# Point mutations in a minibinder designed against a HutD family protein

The target was a HutD family protein from Pseudomonadota.

Target sequence: MARLYRNSDHRRMPWKNGGGETVEVVVHPEGAGLADFGWRVSMATVASDGPFSVFPGIDRTLAVLSGDGMALSIEALGEQLLKPETTPLAFPADAPTTARLTGGPITDLNVMTRRGVFQHTLVHHVATGSEALPASPGERLLLALAPLGVSTAEGLVGLQPLDALVLDGGETAEVLPVGEQAAFYLVEISPA

Starting binder sequence: SSRSEKVKEAKRRLRRKVEQLEKVLPELSPQMSPKEAKIFKKRLLKNIKKDEEEVEKLAEEESN

Here is the predicted structure of the unmutated complex.
């Protein structure tokens, strides 16, 4: 059964240092904390340069949703420049990483999975008409970036920007843009 | 049988989607121009028509 997560209901966690805010979209299992989640999807506002938290045993994929960009210095991988048009970047969340903003604040999307237990993909989609999402064995999270409808076997739901819909493994869906096109991110989670 | 159960389930899903059409349109209205609302409603109705055709197909197969 598809599960709906409205943007207005996401758990918001301002950082203690004032340099940003994290918004938790979904965590598995439900109610898991930062030390014991299996997988987690979050958004963050990064308003200042600085280090990322280290998450032992976690693989991460990061995409910039808005802003001018962010340069990540990742141990053993070097500097990686991310902008809204950049393909999402996968890297170990336990590699020491620092961020330098190339302009003003940015917002990003984070997908994290516990290494060896789960794996994930993060793909940007642009639907220019109705778009079918074929069945897949893994759970998928659709994060709307524009107003759109989603038709599933269970029913029909409307998504505003930054609402999320989680589809069970084996579900099909059809994305129905409100405008000429609708962008969304599609996260797929599967066992490792 | 499982075919009869599939027809019943398809009819139930169709009814639910028709009812949800009336909820989804106002929910998304603040994001729509009048032109967009007309186009989006057409997309919704086309999606519902696919379900209608599936129900008709399943019901025809059941009767054969």
């Amino acid at each position: 059964m598809a599960r709906l997560y409205r943007n207005s209901d996401h758990r918001r966690m301002p950082w203690k240092n004032g340099g940003g805010e994290t918004v938790e979209v979904v965590v598995h299992p439900e109610g898991a904390g930062l030390a014991d989640f299996g997988w987690r999807v979050s958004m963050a506002t990064v308003a200042s340069d600085g280090p990322f938290s280290v998450f032992p045993g976690i693989d991460r994929t990061l995409a910039v949703l808005s802003g001018d960009g962010m340069a990540l210095s990742i141990e053993a991988l070097g500097e990686q420049l991310l902008k809204p048009e950049t393909t999402p970047l996968a890297f170990p969340a336990d590699a020491p990483t620092t961020a330098r903003l190339t302009g003003g604040p940015i917002t990003d999307l984070n997908v994290m999975t516990r290494r060896g237990v789960f794996q994930h993909t993060l793909v940007h989609h642009v639907a220019t008409g109705s778009e079918a999402l074929p069945a897949s064995p893994g759970e998928r999270l659709l994060l709307a970036l524009a107003p759109l409808g989603v038709s599933t076997a269970e029913g029909l739901v409307g998504l505003q920007p930054l609402d999320a819909l989680v589809l069970d493994g084996g579900e099909t869906a059809e994305v129905l843009p409100v405008g000429e096109q609708a962008a969304f991110y599609l996260v797929e989670i599967s066992p490792a | 049988s499982s075919r009869s159960e599939k027809v019943k389930e398809a009819k139930r899903r169709l009814r639910r989607k028709v009812e949800q059409l009336e909820k989804v349109l106002p929910e998304l209205s603040p994001q729509m121009s009048p032109k967009e609302a007309k186009i989006f409603k057409k997309r919704l109705l086309k999606n519902i028509k696919k379900d209608e055709e599936e129900v008709e197909k399943l019901a025809e197969e059941e009767s054969n």

All structures and effects on binding described here were computed, and should be read as plausible estimates rather than measurements.

## Step 1. R to Q at position 43

The variant with R to Q at position 43 was predicted to bind far less tightly than the parent sequence, here the starting binder. In helix 2, R43 had rested against target P177 and hydrogen-bonded to the backbones of P177 and G179. The variant could not be placed reliably, perhaps because the shorter glutamine could not bridge those backbone groups. R43 was retained.

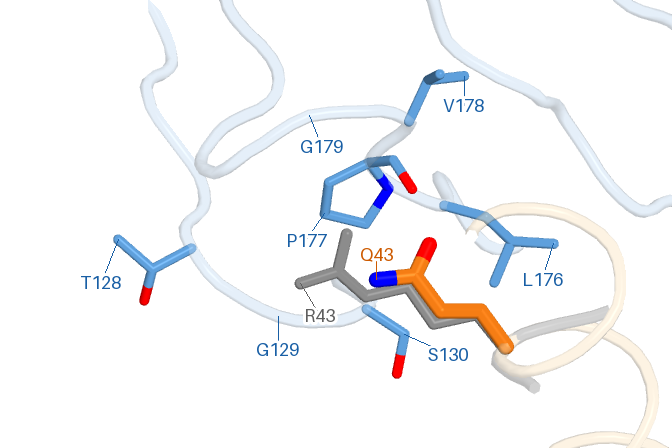
R (gray) to Q (orange) at position 43, with target residues including P177, V178 and G179 in blue. Throughout, dashed lines are the polar contacts of just the one model drawn; the text follows the consensus of the predictions, so the two can differ.

## Step 2. R to Q at position 16

Swapped into the parent sequence, R to Q at position 16 scarcely altered predicted binding. In helix 1, R16 had engaged target E154 through packing, a salt bridge and a hydrogen bond to its backbone. Glutamine only grazed E154, and binder Q20 lost its packing against target L156, so these interactions appeared dispensable. The mutation was not kept.

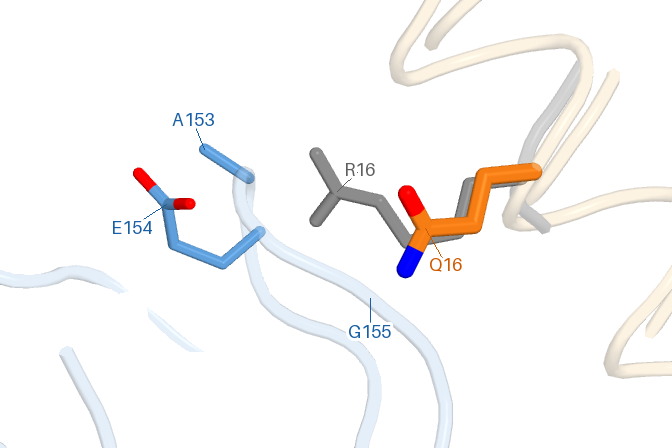
R to Q at position 16, beside target A153, E154 and G155.

## Step 3. E to D at position 27

The variant with E to D at position 27 was modelled as a much weaker binder than the parent sequence. E27, in helix 1, had formed a salt bridge with target R6 and, through its own backbone, a hydrogen bond to target Q160. Aspartate preserved the charge but gave no dependable complex, suggesting that side-chain reach mattered. E27 stayed.

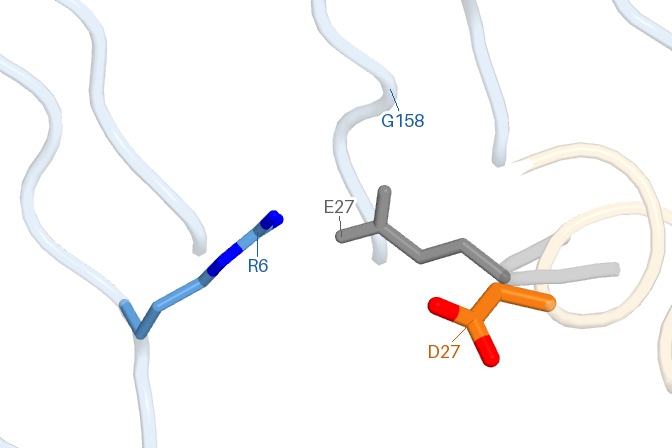
E to D at position 27, overlaid on the parent pose near target R6 and G158.

## Step 4. K to N at position 17

When K to N at position 17 was applied, computed binding stayed roughly flat. K17, in helix 1, had touched target G155 and hydrogen-bonded to S151 and the T152 backbone. Asparagine bonded instead to the target E154 backbone, and the binder shifted. Binder R12 and R16 gained contact with target M1, as did binder R13 with target E154. These gains may have offset the loss of R16's hydrogen bond to E154 and of binder Q20's contacts with target L156. The mutation was set aside.

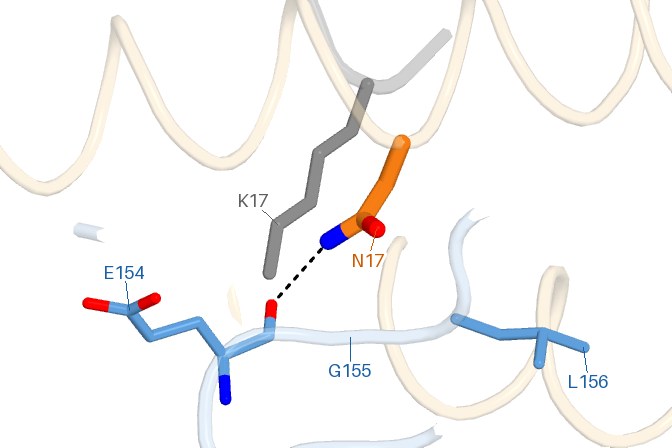
K to N at position 17, with the parent overlaid on the new pose near target E154, G155 and L156.

## Step 5. L to I at position 28

With L to I at position 28, the binder was expected to hold the target far less tightly. L28, in helix 1, had lain against target G158 and V178. Isoleucine, similarly hydrophobic but branched nearer the backbone, produced no convincing placement, which pointed to a requirement for shape. Leucine was kept.

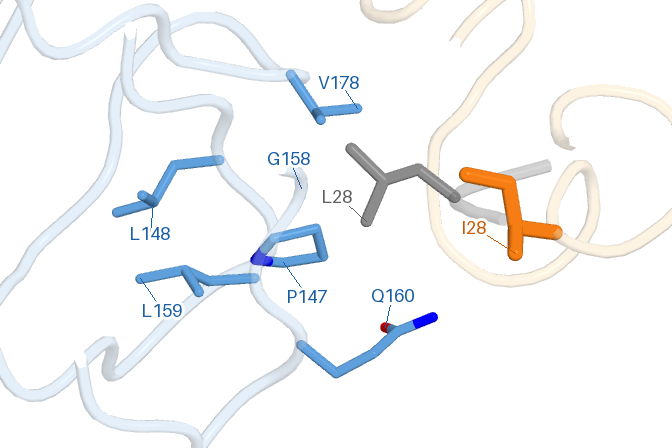
L to I at position 28, overlaid on the parent pose near target G158, Q160 and V178.

## Step 6. R to Q at position 13

Introducing R to Q at position 13 left predicted binding essentially unchanged. This helix 1 residue exchanged contact with target A153 for contact with neighbouring E154, apparently an even trade. The parent sequence remained as it was.

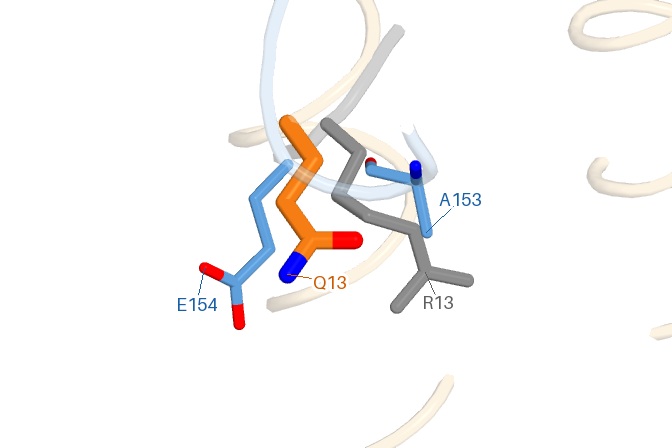
R to Q at position 13, beside target A153 and E154.

## Step 7. E to M at position 36

The variant with E to M at position 36 was a far weaker binder in the prediction, had no well-defined pose and was dropped. E36, in helix 2, had simply rested against target G179. That contact alone did not explain so large a loss.

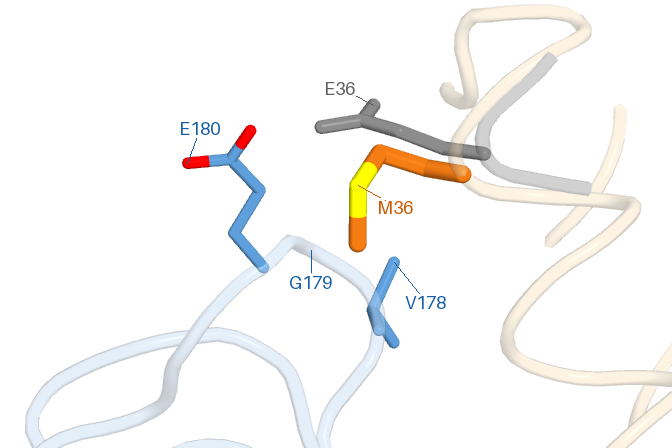
E to M at position 36, overlaid on the parent pose near target V178, G179 and E180.

## Step 8. Q to Y at position 31

When Q to Y at position 31 was applied, predicted binding went up. Q31, in the binder's loop, had contacted target P147 and Q160. Tyrosine preserved both contacts and also reached P161. Aromatic rings often stack well against proline, which plausibly accounted for the gain. This variant became the parent sequence.

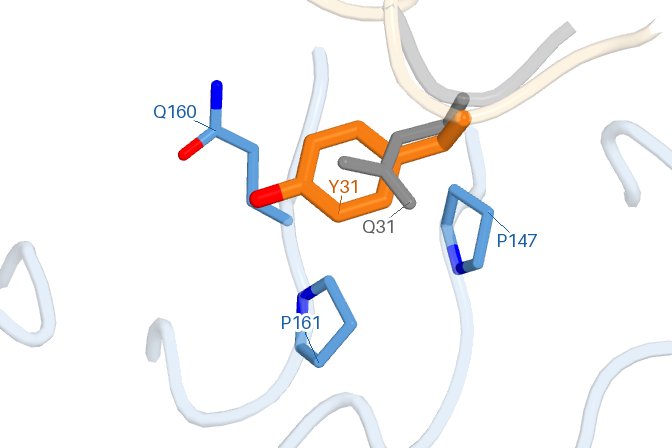
Q to Y at position 31, beside target P147, Q160 and P161.

## Step 9. F to W at position 40

The variant with F to W at position 40 was computed to bind much less tightly than the new parent sequence. F40, in helix 2, had nestled among target G149, L176, P177 and V178. The larger indole probably fitted this nonpolar patch poorly, and no trustworthy complex emerged. F40 was retained.

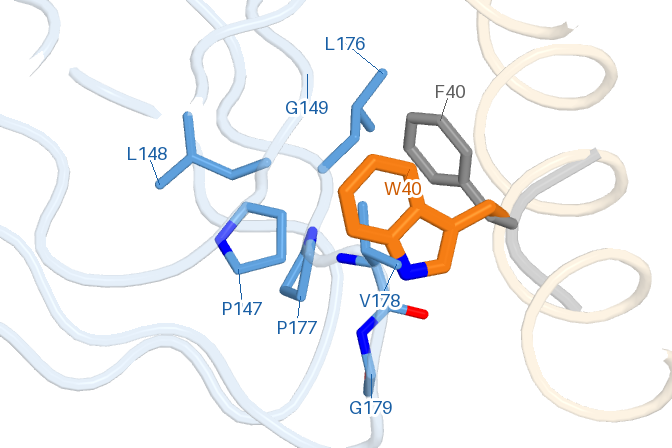
F to W at position 40, overlaid on the parent pose near target G149, L176, P177 and V178.

## Step 10. F to Y at position 40

Placed in the parent sequence, F to Y at position 40 severely impaired modelled binding and left the pose uncertain. Tyrosine added only a hydroxyl, but the site around target G149 and L176 may have offered it neither room nor a hydrogen-bonding partner. The mutation was discarded.

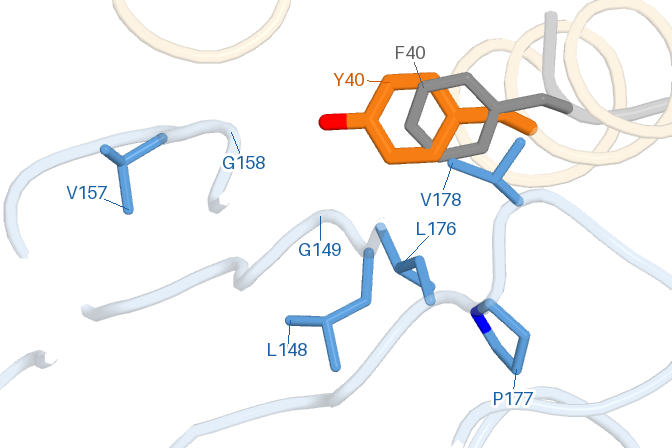
F to Y at position 40, overlaid on the parent pose near target L148, G149, L176 and V178.

## Step 11. K to W at position 17

K to W at position 17 gave a much weaker predicted binder, with no reliable placement. In the parent sequence, K17 had hydrogen-bonded to target S151 and leaned on G155. Because asparagine had been tolerated, tryptophan's bulk was a likelier cause than the loss of charge. K17 stayed.

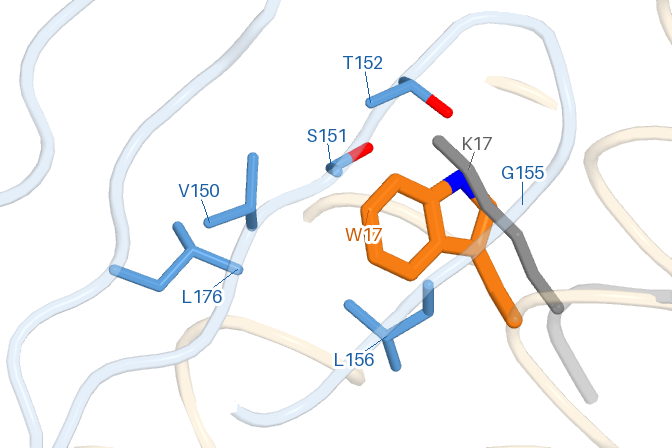
K to W at position 17, overlaid on the parent pose near target S151, T152 and G155.

## Step 12. D to F at position 51

With D to F at position 51 applied, computed binding rose. D51, in helix 2, had made no consistent target contact, whereas phenylalanine brushed target S151, T152 and A153. Elsewhere, binder R13 traded contact with target A153 for a salt bridge to E154, and binder K17 gained a hydrogen bond to the target T152 backbone. Binder E9, however, came close to the like-charged E154. The benefit may have come from the ring, the nearby adjustments or both. The mutation was carried forward.

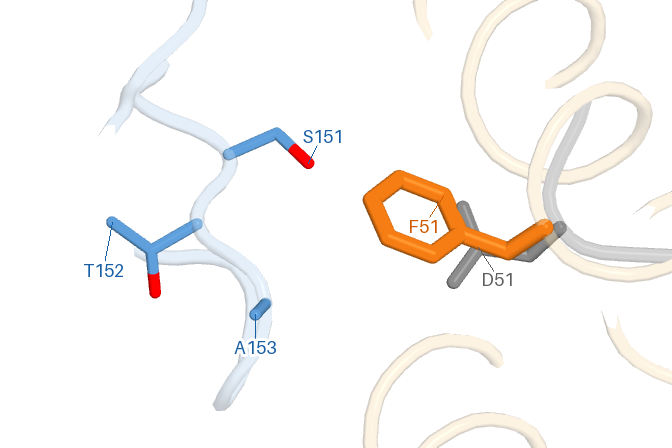
D to F at position 51, beside target S151, T152 and A153.

## Step 13. F to L at position 40

The variant with F to L at position 40 was predicted to bind far less tightly, and its position on the target was unresolved. Leucine presumably could not cover target G149, L176, P177 and V178 as the flat ring had. Together with the tryptophan and tyrosine results, this suggested a close fit for phenylalanine, which was kept.

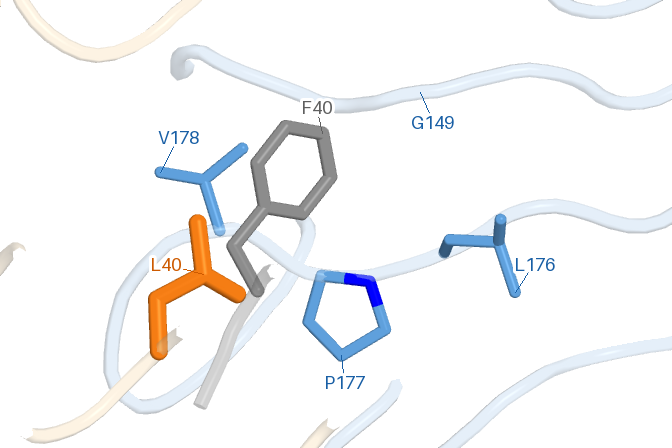
F to L at position 40, beside target G149, L176, P177 and V178.

## Step 14. M to A at position 32

Swapping in M to A at position 32 sharply reduced expected binding. M32 had extended from the binder's loop to target V178. Alanine was probably too short to preserve this hydrophobic contact, and no credible pose was obtained. Methionine was retained.

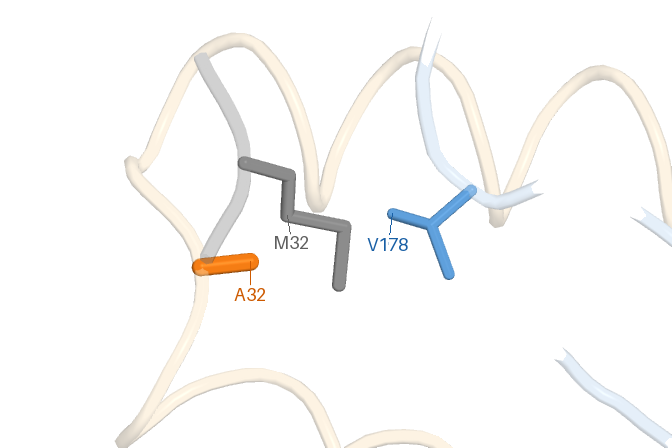
M to A at position 32, beside target V178.

## Step 15. R to N at position 13

The variant with R to N at position 13 was modelled as a stronger binder than the parent sequence and replaced it. Asparagine gave up arginine's salt bridge with target E154 and packed against that residue instead. Glutamine had made a similar contact without benefit, although in an earlier parent sequence, so the contacts left the gain unexplained.

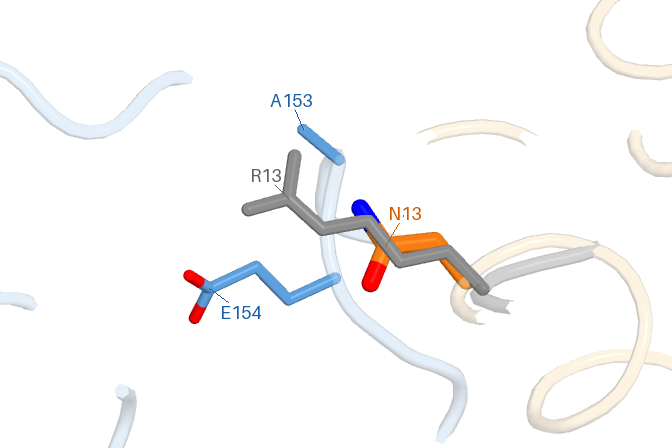
R to N at position 13, beside target A153 and E154.

## Step 16. L to F at position 28

When L to F at position 28 was applied, predicted binding fell steeply and the pose became unreliable. L28 had sat against target G158 and Q160, where a rigid ring may have caused crowding. As with isoleucine, hydrophobicity alone seemed insufficient. The mutation was rejected.

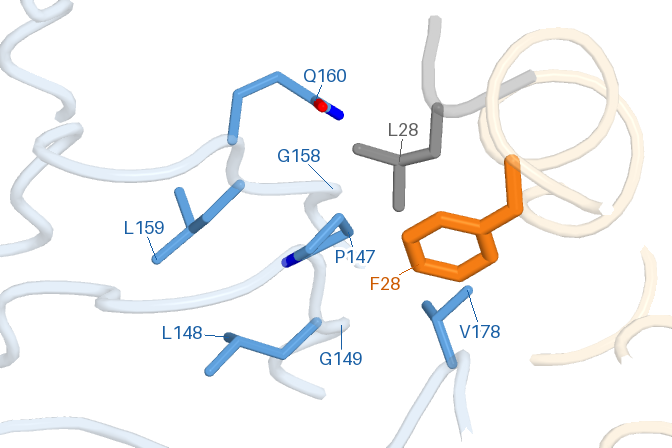
L to F at position 28, overlaid on the parent pose near target G158, Q160 and V178.

## Final design and target preferences

The best design combined Q to Y at position 31, D to F at position 51 and R to N at position 13. It was predicted to bind far better than the starting binder, with a confidently modelled interface.

Final binder sequence: SSRSEKVKEAKRNLRRKVEQLEKVLPELSPYMSPKEAKIFKKRLLKNIKKFEEEVEKLAEEESN

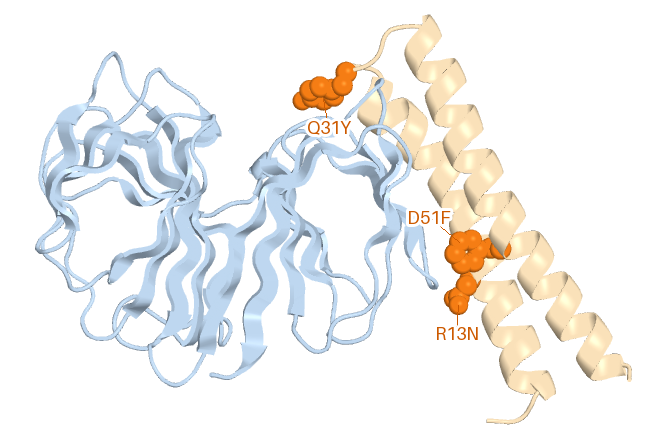
The final complex, with the target pale blue, the binder pale orange and the mutated side chains as orange spheres.

The predictions favored a closely fitted hydrophobic group on the binder: leucine at 28 against target G158 and Q160, methionine at 32 against V178, and phenylalanine at 40 against G149 and L176 to V178. Around it, they favored long charged side chains: glutamate at 27 for target R6, arginine at 43 for the target P177 and G179 backbones and, for unclear reasons, glutamate at 36.

Predicted gains came from an aromatic residue at binder position 31 near the target's prolines, another at 51 near target A153, and asparagine at 13 beside target E154. Binder positions 16 and 17 tolerated a neutral polar replacement. The predictions disfavored a bulky ring at 17, methionine at 36, shorter side chains at 27, 32 or 43, and even conservative changes of shape at 28 or 40.